The target was a phosphoesterase from Bacillota.

Target sequence: MSERILLVSDTHGRLNYFKEMLARTGKPDRLIHLGDSEGQQDEIARLAGCPVDIVRGNCDYSSDLAQDKLIEIGKYRVFLTHGHRYQVNFGIQTLKEAALLRGADIAMYGHTHVPIINQGRDVTILNPGSLTLPRQDGFAHTYILMEIDREGEAHFTLCKL

Starting binder sequence: VDYDDDFTVRQYDEDGNPAAVVRASRRNGELSVSVKSTERIKSITVRRDADGNIVSLRVEWEQ

Backbone model:
């Protein structure tokens, strides 16, 4: 049985690209937002129309969103964080250590506005970039499509609008 | 330098060594794909929109 999960981050109070993504992809089975939703977490959930996991980013200062989450997607333990508390602007080492300590197979983060798919032996590290405020060269508005195939294996596709 | 349109996917083998770096890029309407791999790749799928912009990159490995 396949499962489609959309990973997004750093929408920063503007949902026009989020809506455009959903129009192109259709409704996913799950949506993960890795922070800096800036008060729009309820609208994101409404628009997605599916189960949503959202973590607190550094710009979500008056939010009751969880800082970090450990969830399950298929057979994978998945660590969700915005990443700002793990110094991700300077590299992923502290984040990787935190994920390994929690027994995670996958760590998902945001904050940098630069997409990453790094499928390492011990942990997969993912950053969907920013749908709204990309920082990589070319300024692509990015997201990640995660697909669980019928054998239970995850596949990751970097996408842009 | 190719950063504006570059999509890069990195893969590691079961021993934690780099298995591949796959980059898709666009320059002047032309698609290029660069591959460094110690593992056999089954397929690289690059999707483009009607204007030729790269919109996704996916790598599948030989079993």
């Amino acid at each position: 049985m396949s499962e489609r999960i959309l990973l997004v981050s750093d929408t920063h109070g503007r949902l026009n690209y989020f809506k455009e993504m959903l129009a192109r992809t259709g409704k996913p089975d799950r949506l993960i937002h890795l922070g800096d939703s800036e008060g729009q977490q309820d609208e994101i959930a409404r628009l997605a129309g599916c189960p949503v996991d959202i973590v607190r980013g550094n710009c979500d200062y008056s939010s009751d969103l969880a800082q970090d989450k450990l969830i399950e997607i298929g057979k994978y333990r998945v660590f969700l964080t915005h990443g700002h508390r793990y110094q991700v602007n300077f590299g992923i080492q502290t984040l990787k250590e935190a994920a390994l300590l929690r027994g995670a197979d996958i760590a998902m983060y945001g904050h940098t506005h630069v997409p990453i798919i790094n499928q390492g032996r011990d942990v997969t590290i993912l950053n969907p970039g920013s749908l709204t405020l990309p920082r990589q060269d070319g300024f692509a508005h990015t997201y990640i499509l995660m697909e669980i195939d019928r054998e239970g294996e995850a596949h990751f596709t970097l996408c842009k609008l | 330098v190719d950063y504006d349109d570059d999509f890069t996917v990195r893969q590691y083998d079961e021993d934690g060594n780099p298995a591949a770096v796959v980059r898709a890029s666009r320059r002047n309407g032309e698609l290029s794909v660069s591959v460094k791999s110690t593992e056999r790749i089954k397929s690289i799928t690059v999707r483009r929109d009607a204007d030729g912009n790269i919109v996704s990159l996916r790598v599948e490995w030989e079993q």

All the structures and binding effects described here were predicted by computer, and none was measured at the bench.

## Candidate 1: positions 14 and 58

We began with p.Glu14Asn/p.Arg58His, and predicted affinity decreased. The changes removed a negative charge from a binder loop and put a shorter, mostly neutral side chain on its fifth strand. Neither this candidate nor the starting binder could be placed reliably on the target, so we had no contacts to explain the difference. The starting binder remained the parent sequence, the best so far and the basis for further changes.

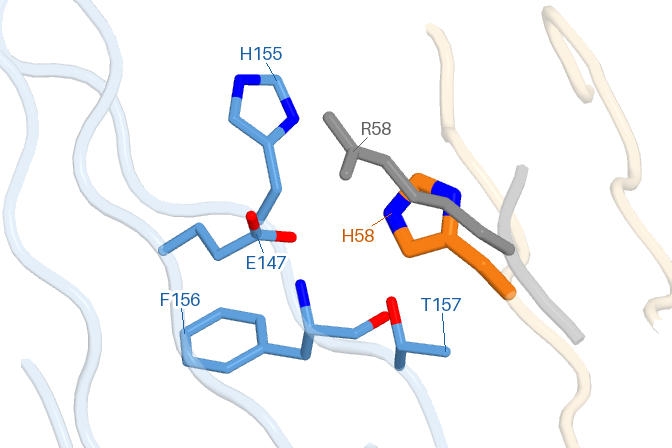
The p.Arg58His change, with the old side chain in gray, the new one in orange, and target residues Glu147, His155, Phe156 and Thr157 in blue. Only one of the repeated predictions is pictured each time, with dashes for its possible hydrogen bonds; some don't hold up in repeat predictions, and the text doesn't count them.

## Candidate 2: position 15

With p.Asp15Asn, predicted affinity stayed about level. This swapped an acid in a binder loop for an amide of nearly the same shape. The binding arrangement was uncertain both before and after, and the change was not kept.

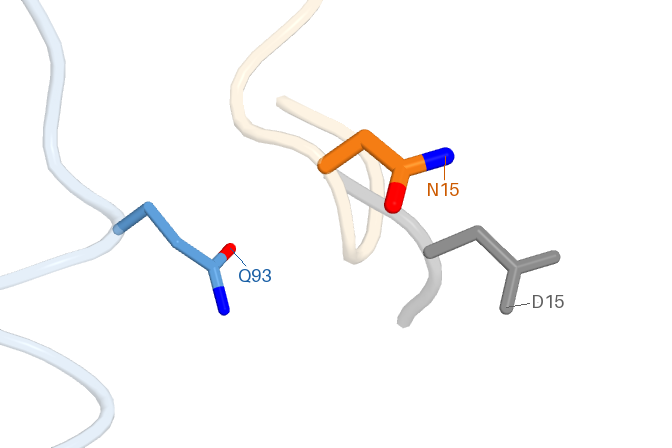
The p.Asp15Asn change near target Gln93, with the old binder laid onto the new pose.

## Candidate 3: positions 7 and 58

Next came p.Phe7Leu/p.Arg58Trp, which increased predicted affinity. The binder now took up a well-defined position. Leu7, on its first strand, rested against target Leu158 and Lys160, while Trp58, on its fifth, lay against target His155 and Thr157.

A branched aliphatic side chain plausibly suited the target's leucine and the hydrocarbon stem of its lysine, and an indole offered a broad face for packing. Because the changes arrived together, this comparison could not divide the credit. Both entered the parent sequence.

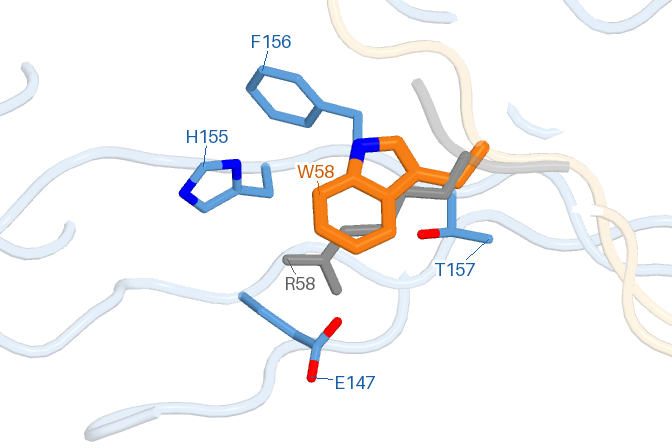
The p.Arg58Trp change beside target Glu147, His155, Phe156 and Thr157.

## Candidate 4: positions 8 and 12

The pair p.Thr8Leu/p.Tyr12Val lowered predicted affinity. In the parent sequence, binder Thr8 only grazed target Leu158, whereas binder Tyr12 leaned on target Asn118 and made a backbone hydrogen bond to it. With both first-strand residues replaced, the binder's placement became uncertain. Losing the tyrosine's packing surface may have mattered, although the leucine could also have contributed. Neither change was retained.

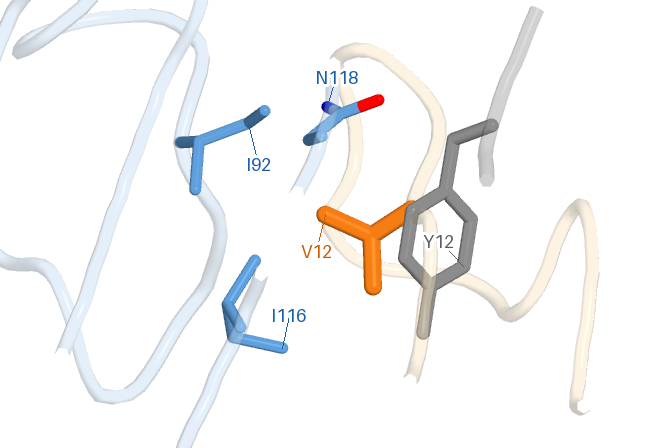
The p.Tyr12Val change with target Ile92, Ile116 and Asn118.

## Candidate 5: position 10

After p.Arg10Glu, predicted affinity fell sharply. Arg10, on the binder's first strand, had made only glancing contact with target Ile117 and Asn118, yet reversing its charge left no dependable complex. Those light contacts did not explain so large a loss. Perhaps another negative charge was unfavorable on an already acidic binder. The parent sequence kept its arginine.

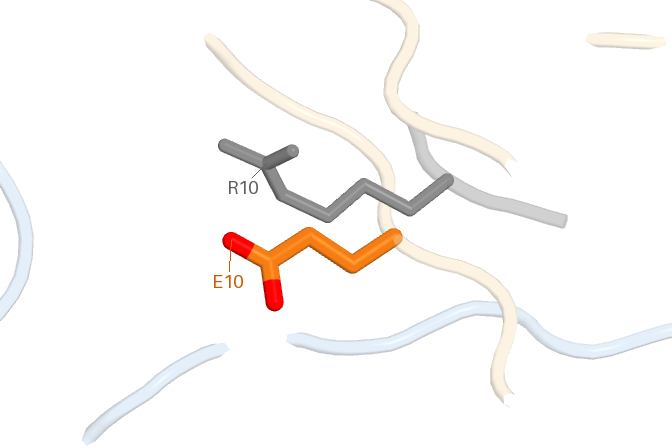
The p.Arg10Glu change, with no target residue close enough to be drawn.

## Candidate 6: position 7

The change p.Leu7Tyr brought a large decrease in predicted affinity. Binder Leu7 had nestled against target Leu158 and Lys160, and with tyrosine there the binder had no settled position. The starting binder, with phenylalanine at this site, had been similarly unsettled. That suggested a patch better shaped for a compact aliphatic group than for a rigid aromatic ring. Leucine stayed.

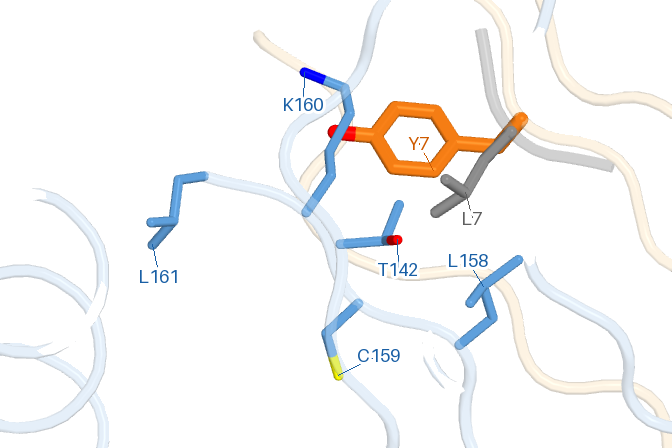
The p.Leu7Tyr variant laid onto the earlier design's pose, with target Thr142, Leu158, Cys159, Lys160 and Leu161.

## Candidate 7: positions 5 and 10

With p.Asp5Tyr/p.Arg10Leu, predicted affinity dropped steeply. Asp5, in a binder loop, had lain against target Lys160 and formed a salt bridge with it, while binder Arg10 had skimmed target Ile117 and Asn118. The candidate gave no trustworthy arrangement. Tyrosine could not supply the aspartate's negative charge, making the lost salt bridge a reasonable suspect, though this pair alone could not establish that. The parent sequence was unchanged.

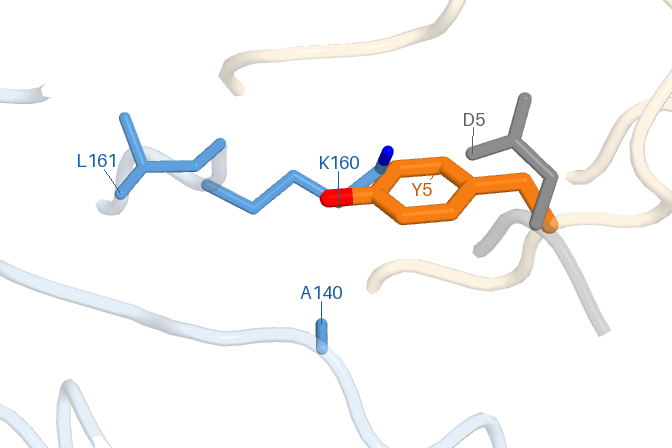
The variant carrying p.Asp5Tyr laid onto the earlier design's pose, with target Ala140, Lys160 and Leu161.

## Candidate 8: position 10

On its own, p.Arg10Leu left predicted affinity essentially unchanged. Binder Leu10 sat against target Ile116, replacing the arginine's faint contacts with Ile117 and Asn118, and binder Gln11 gained packing against target Asn118. The added contact brought no clear advantage, so the change was not carried forward.

It did tell us that position 10 apparently had no need of a positive charge. It also pointed to p.Asp5Tyr as the damaging part of the previous candidate.

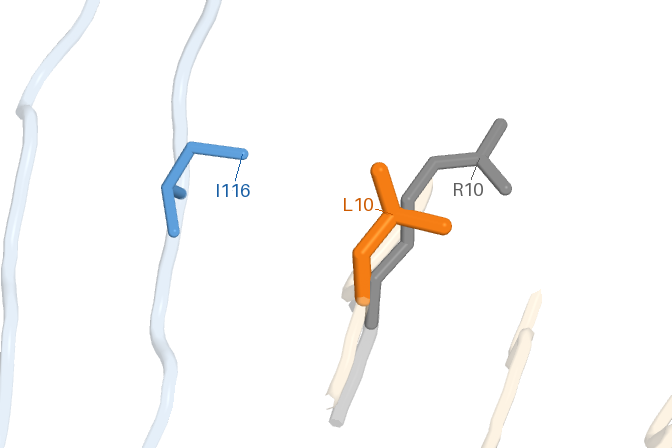
The p.Arg10Leu change next to target Ile116.

## Candidate 9: position 6

Then came p.Asp6Pro, and predicted affinity increased greatly. In the binder loop leading into the first strand, Asp6 had brushed target Asp137, Gly138, Ala140 and Lys160. Proline settled more closely against Asp137 and Gly138, and Arg23, on the binder's second strand, gained a salt bridge with target Asp137.

The change may have helped by removing an acid from beside another acid, by restricting the loop to a suitable shape, or both. Pro6 became part of the parent sequence.

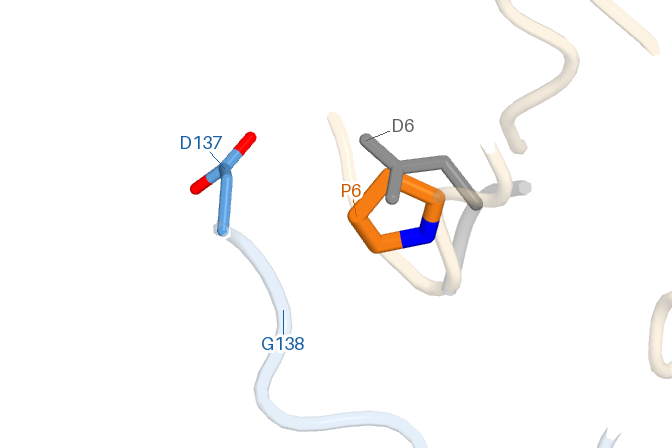
The p.Asp6Pro change with target Asp137 and Gly138.

## Candidate 10: position 9

Making p.Val9Ile raised predicted affinity. Val9, on the binder's first strand, had contacted target Leu158. Isoleucine, larger by a methylene group, kept that contact and also reached target Ile117, although binder Ile54 lost its packing against target Lys160. The likely benefit was a better-filled space between hydrophobic target side chains, with the beta branching that suits a strand preserved. This candidate became the parent sequence.

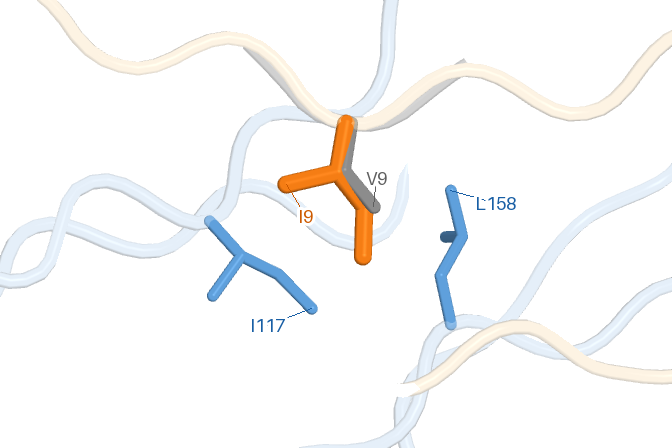
The p.Val9Ile change with target Ile117 and Leu158.

## Candidate 11: positions 7 and 8

For p.Leu7Phe/p.Thr8Met, the result was a large decrease in predicted affinity. Binder Leu7 had been seated against target Leu158 and Lys160, with binder Thr8 just reaching Leu158. Afterwards, the binder could not be positioned with any certainty. This agreed with the idea that aromatic rings fitted poorly at position 7, but the methionine's share remained unknown. Both changes were set aside.

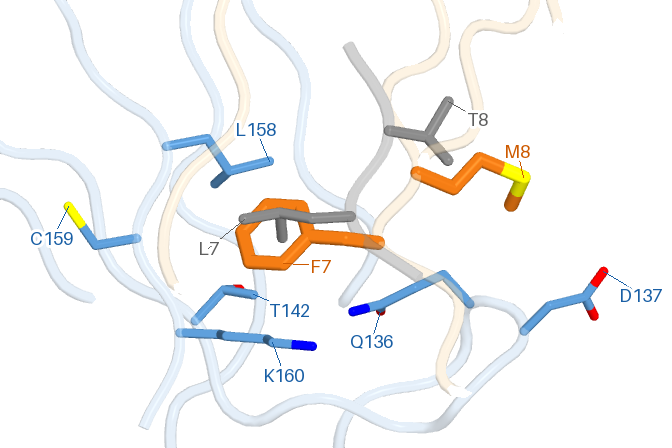
The p.Leu7Phe/p.Thr8Met changes with target Gln136, Asp137, Thr142, Leu158, Cys159 and Lys160.

## Candidate 12: positions 10 and 58

The combination p.Arg10Tyr/p.Trp58Arg gave an increase in predicted affinity. Binder Tyr10 made the same marginal contacts with target Ile117 and Asn118 as the arginine had. At binder position 58, the returning arginine preserved the packing against target His155 and Thr157 and added a salt bridge with target Glu147.

That charge pairing was an appealing explanation, although neither change was tested alone. Tryptophan was evidently dispensable here, which hinted that Leu7 had been the more important part of candidate 3. Tyr10 and Arg58 both went into the parent sequence.

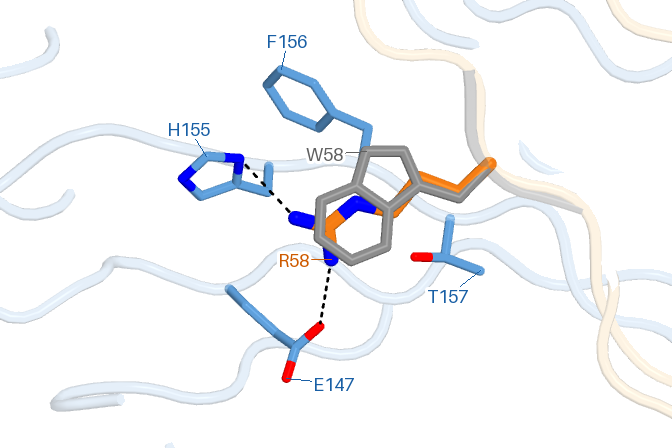
The p.Trp58Arg change beside target Glu147, His155, Phe156 and Thr157.

## Candidate 13: positions 54 and 55

Following p.Ile54Glu/p.Val55Tyr, predicted affinity decreased greatly. Binder Ile54, in a loop, had made a backbone hydrogen bond to target Lys160, and binder Val55, at the start of the fifth strand, had paired its backbone with that same lysine's. No reliable complex remained.

Side-chain changes can disturb backbone bonds by altering local shape, and replacing these beta-branched residues may have done so. We could not tell which mattered more, and neither was kept.

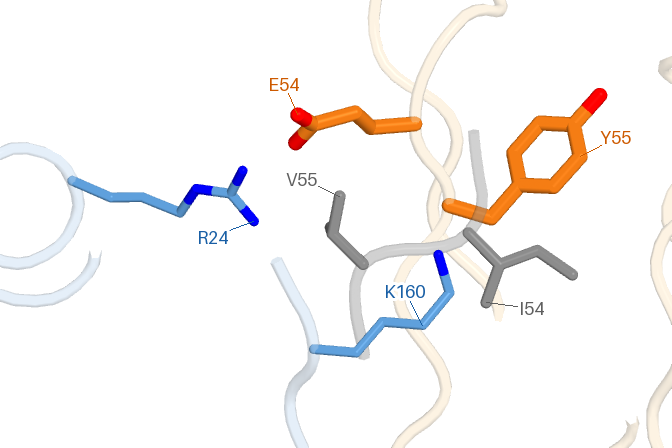
The p.Ile54Glu/p.Val55Tyr variant laid onto the earlier design's pose, with target Arg24 and Lys160.

## Candidate 14: position 60

The single change p.Glu60Asn sharply reduced predicted affinity. Glu60, on the binder's fifth strand, had formed a hydrogen bond to target His155, whereas asparagine made no consistent contact with the target. Being shorter and uncharged, it probably lacked the reach or the acceptor strength to engage the histidine. The parent sequence retained glutamate.

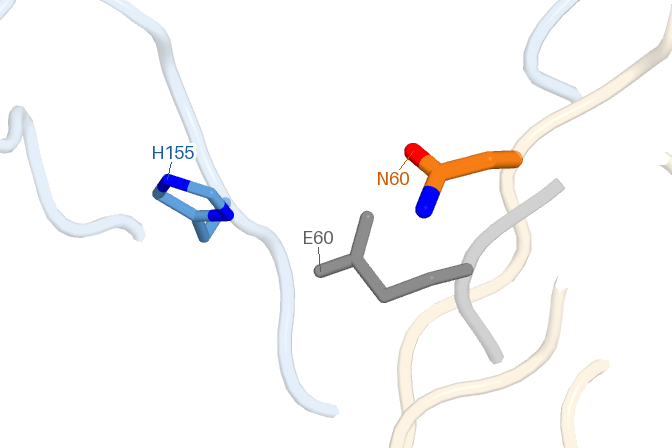
The p.Glu60Asn change near target His155.

## Candidate 15: positions 10 and 59

With p.Tyr10Ala/p.Val59Asn, predicted affinity went down. Before and after, binder position 10 lightly touched target Ile117 and Asn118, and binder position 59 lightly touched target Gln119, so the contacts offered no explanation. Alanine and asparagine generally favor strands less than tyrosine and valine do, and the cost may have lain within the binder's own sheet. The pair was not adopted.

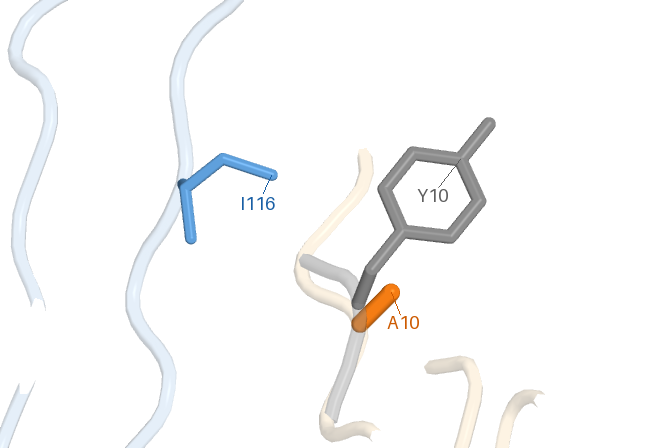
The p.Tyr10Ala change with target Ile116.

## Candidate 16: position 16

Introducing p.Gly16Ser decreased predicted affinity. Gly16, in a binder loop, had no persistent contact with the target, and serine gained only a faint one with target Ile92. That did not account for the decline. Glycine allows backbone angles that other residues find costly, so serine may have strained the loop. Glycine stayed in the parent sequence.

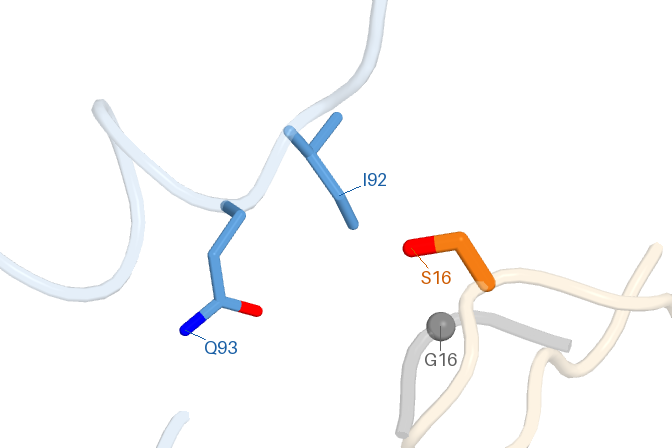
The p.Gly16Ser change with target Ile92 and Gln93.

## Candidate 17: position 8

The change p.Thr8Trp led to lower predicted affinity. Threonine, on the binder's first strand, had grazed target Leu158, and tryptophan extended that light contact to target Gln136 and Asp137.

Other contacts shifted as well. Binder Tyr10 gained a backbone-to-backbone hydrogen bond with target Ile117, and binder Tyr12 gained packing against target Ile92 and a hydrogen bond to target Tyr109. However, binder Gln11 lost its packing and hydrogen bond with target Gln119, and binder Arg23 lost its salt bridge with target Asp137. The bulky ring seemed to have rearranged the interface at a net cost, and it was not kept.

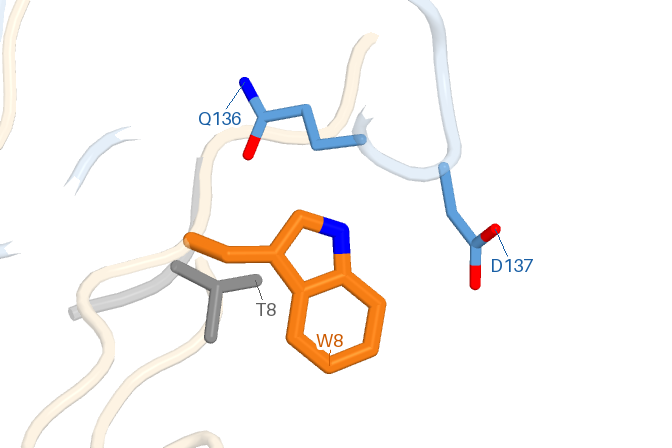
The p.Thr8Trp change with target Gln136 and Asp137.

## Candidate 18: positions 11 and 58

With p.Gln11Leu/p.Arg58Tyr came a steep decrease in predicted affinity. Gln11, on the binder's first strand, had lain against target Asn118 and Gln119 and hydrogen-bonded to the latter's backbone. Binder Arg58 had paired with target Glu147 while resting on His155 and Thr157. The candidate had no well-defined binding arrangement. Leucine lacked the glutamine's amide and tyrosine lacked the arginine's charge, so either loss, or both, could have been responsible. The parent sequence stood.

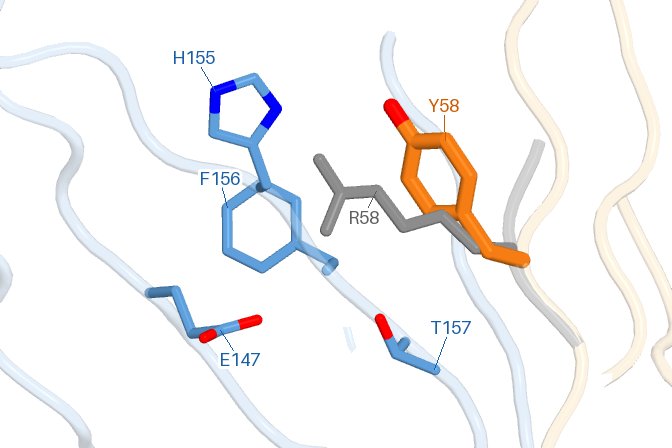
The p.Arg58Tyr change beside target Glu147, His155, Phe156 and Thr157.

## The overall picture

The best design was candidate 12, whose predicted affinity was far above that of the starting binder and whose interface was modelled with confidence. It differed from the start by p.Asp6Pro/p.Phe7Leu/p.Val9Ile/p.Arg10Tyr, position 58 having returned to arginine.

Final binder sequence: VDYDDPLTIYQYDEDGNPAAVVRASRRNGELSVSVKSTERIKSITVRRDADGNIVSLRVEWEQ

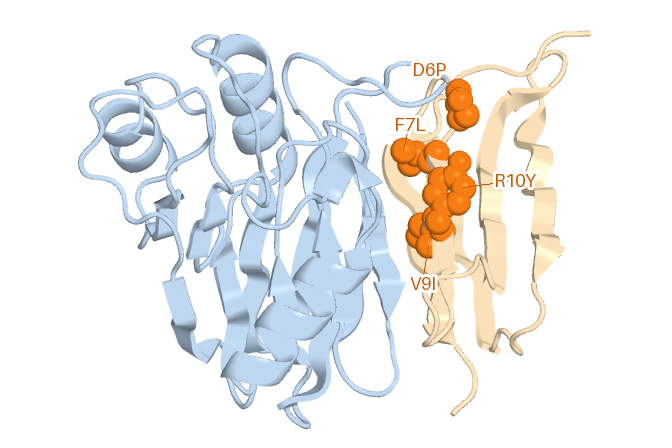
The whole final complex, with the target in pale blue, the binder in pale orange, and side chains that differ from the start as orange spheres.

So what did this target want from a binder? The predictions favored aliphatic side chains on the first strand, with binder Leu7 against target Leu158 and Lys160, and binder Ile9 against target Ile117 and Leu158. Just before them, they favored proline at position 6, beside target Gly138. Further along, binder Gln11 and Tyr12 supplied packing and hydrogen bonds around target Asn118 and Gln119. The binder's fifth strand paired with a target strand, Val55 with target Lys160 and Leu57 with target Leu158, supported by the backbone of binder Ile54.

Around that core, the preferred design had matched polar partners: binder Asp5 with target Lys160, binder Arg23 with target Asp137, binder Arg58 with target Glu147, and binder Glu60 with target His155. Binder position 10 was more permissive, accommodating arginine, leucine or tyrosine.

The predictions disfavored an aromatic ring at binder position 7, tryptophan at 8, glutamate at 10, serine for the loop glycine at 16, asparagine at 60 and, by inference, tyrosine for the acid at 5. Paired changes also argued, less specifically, for leaving binder Gln11, Tyr12, Ile54, Val55 and Val59 alone. Extra contact did not by itself raise predicted affinity, and the favored changes were those that appeared to fit the local shape and charge while preserving the hydrogen bonds and salt bridges already in place.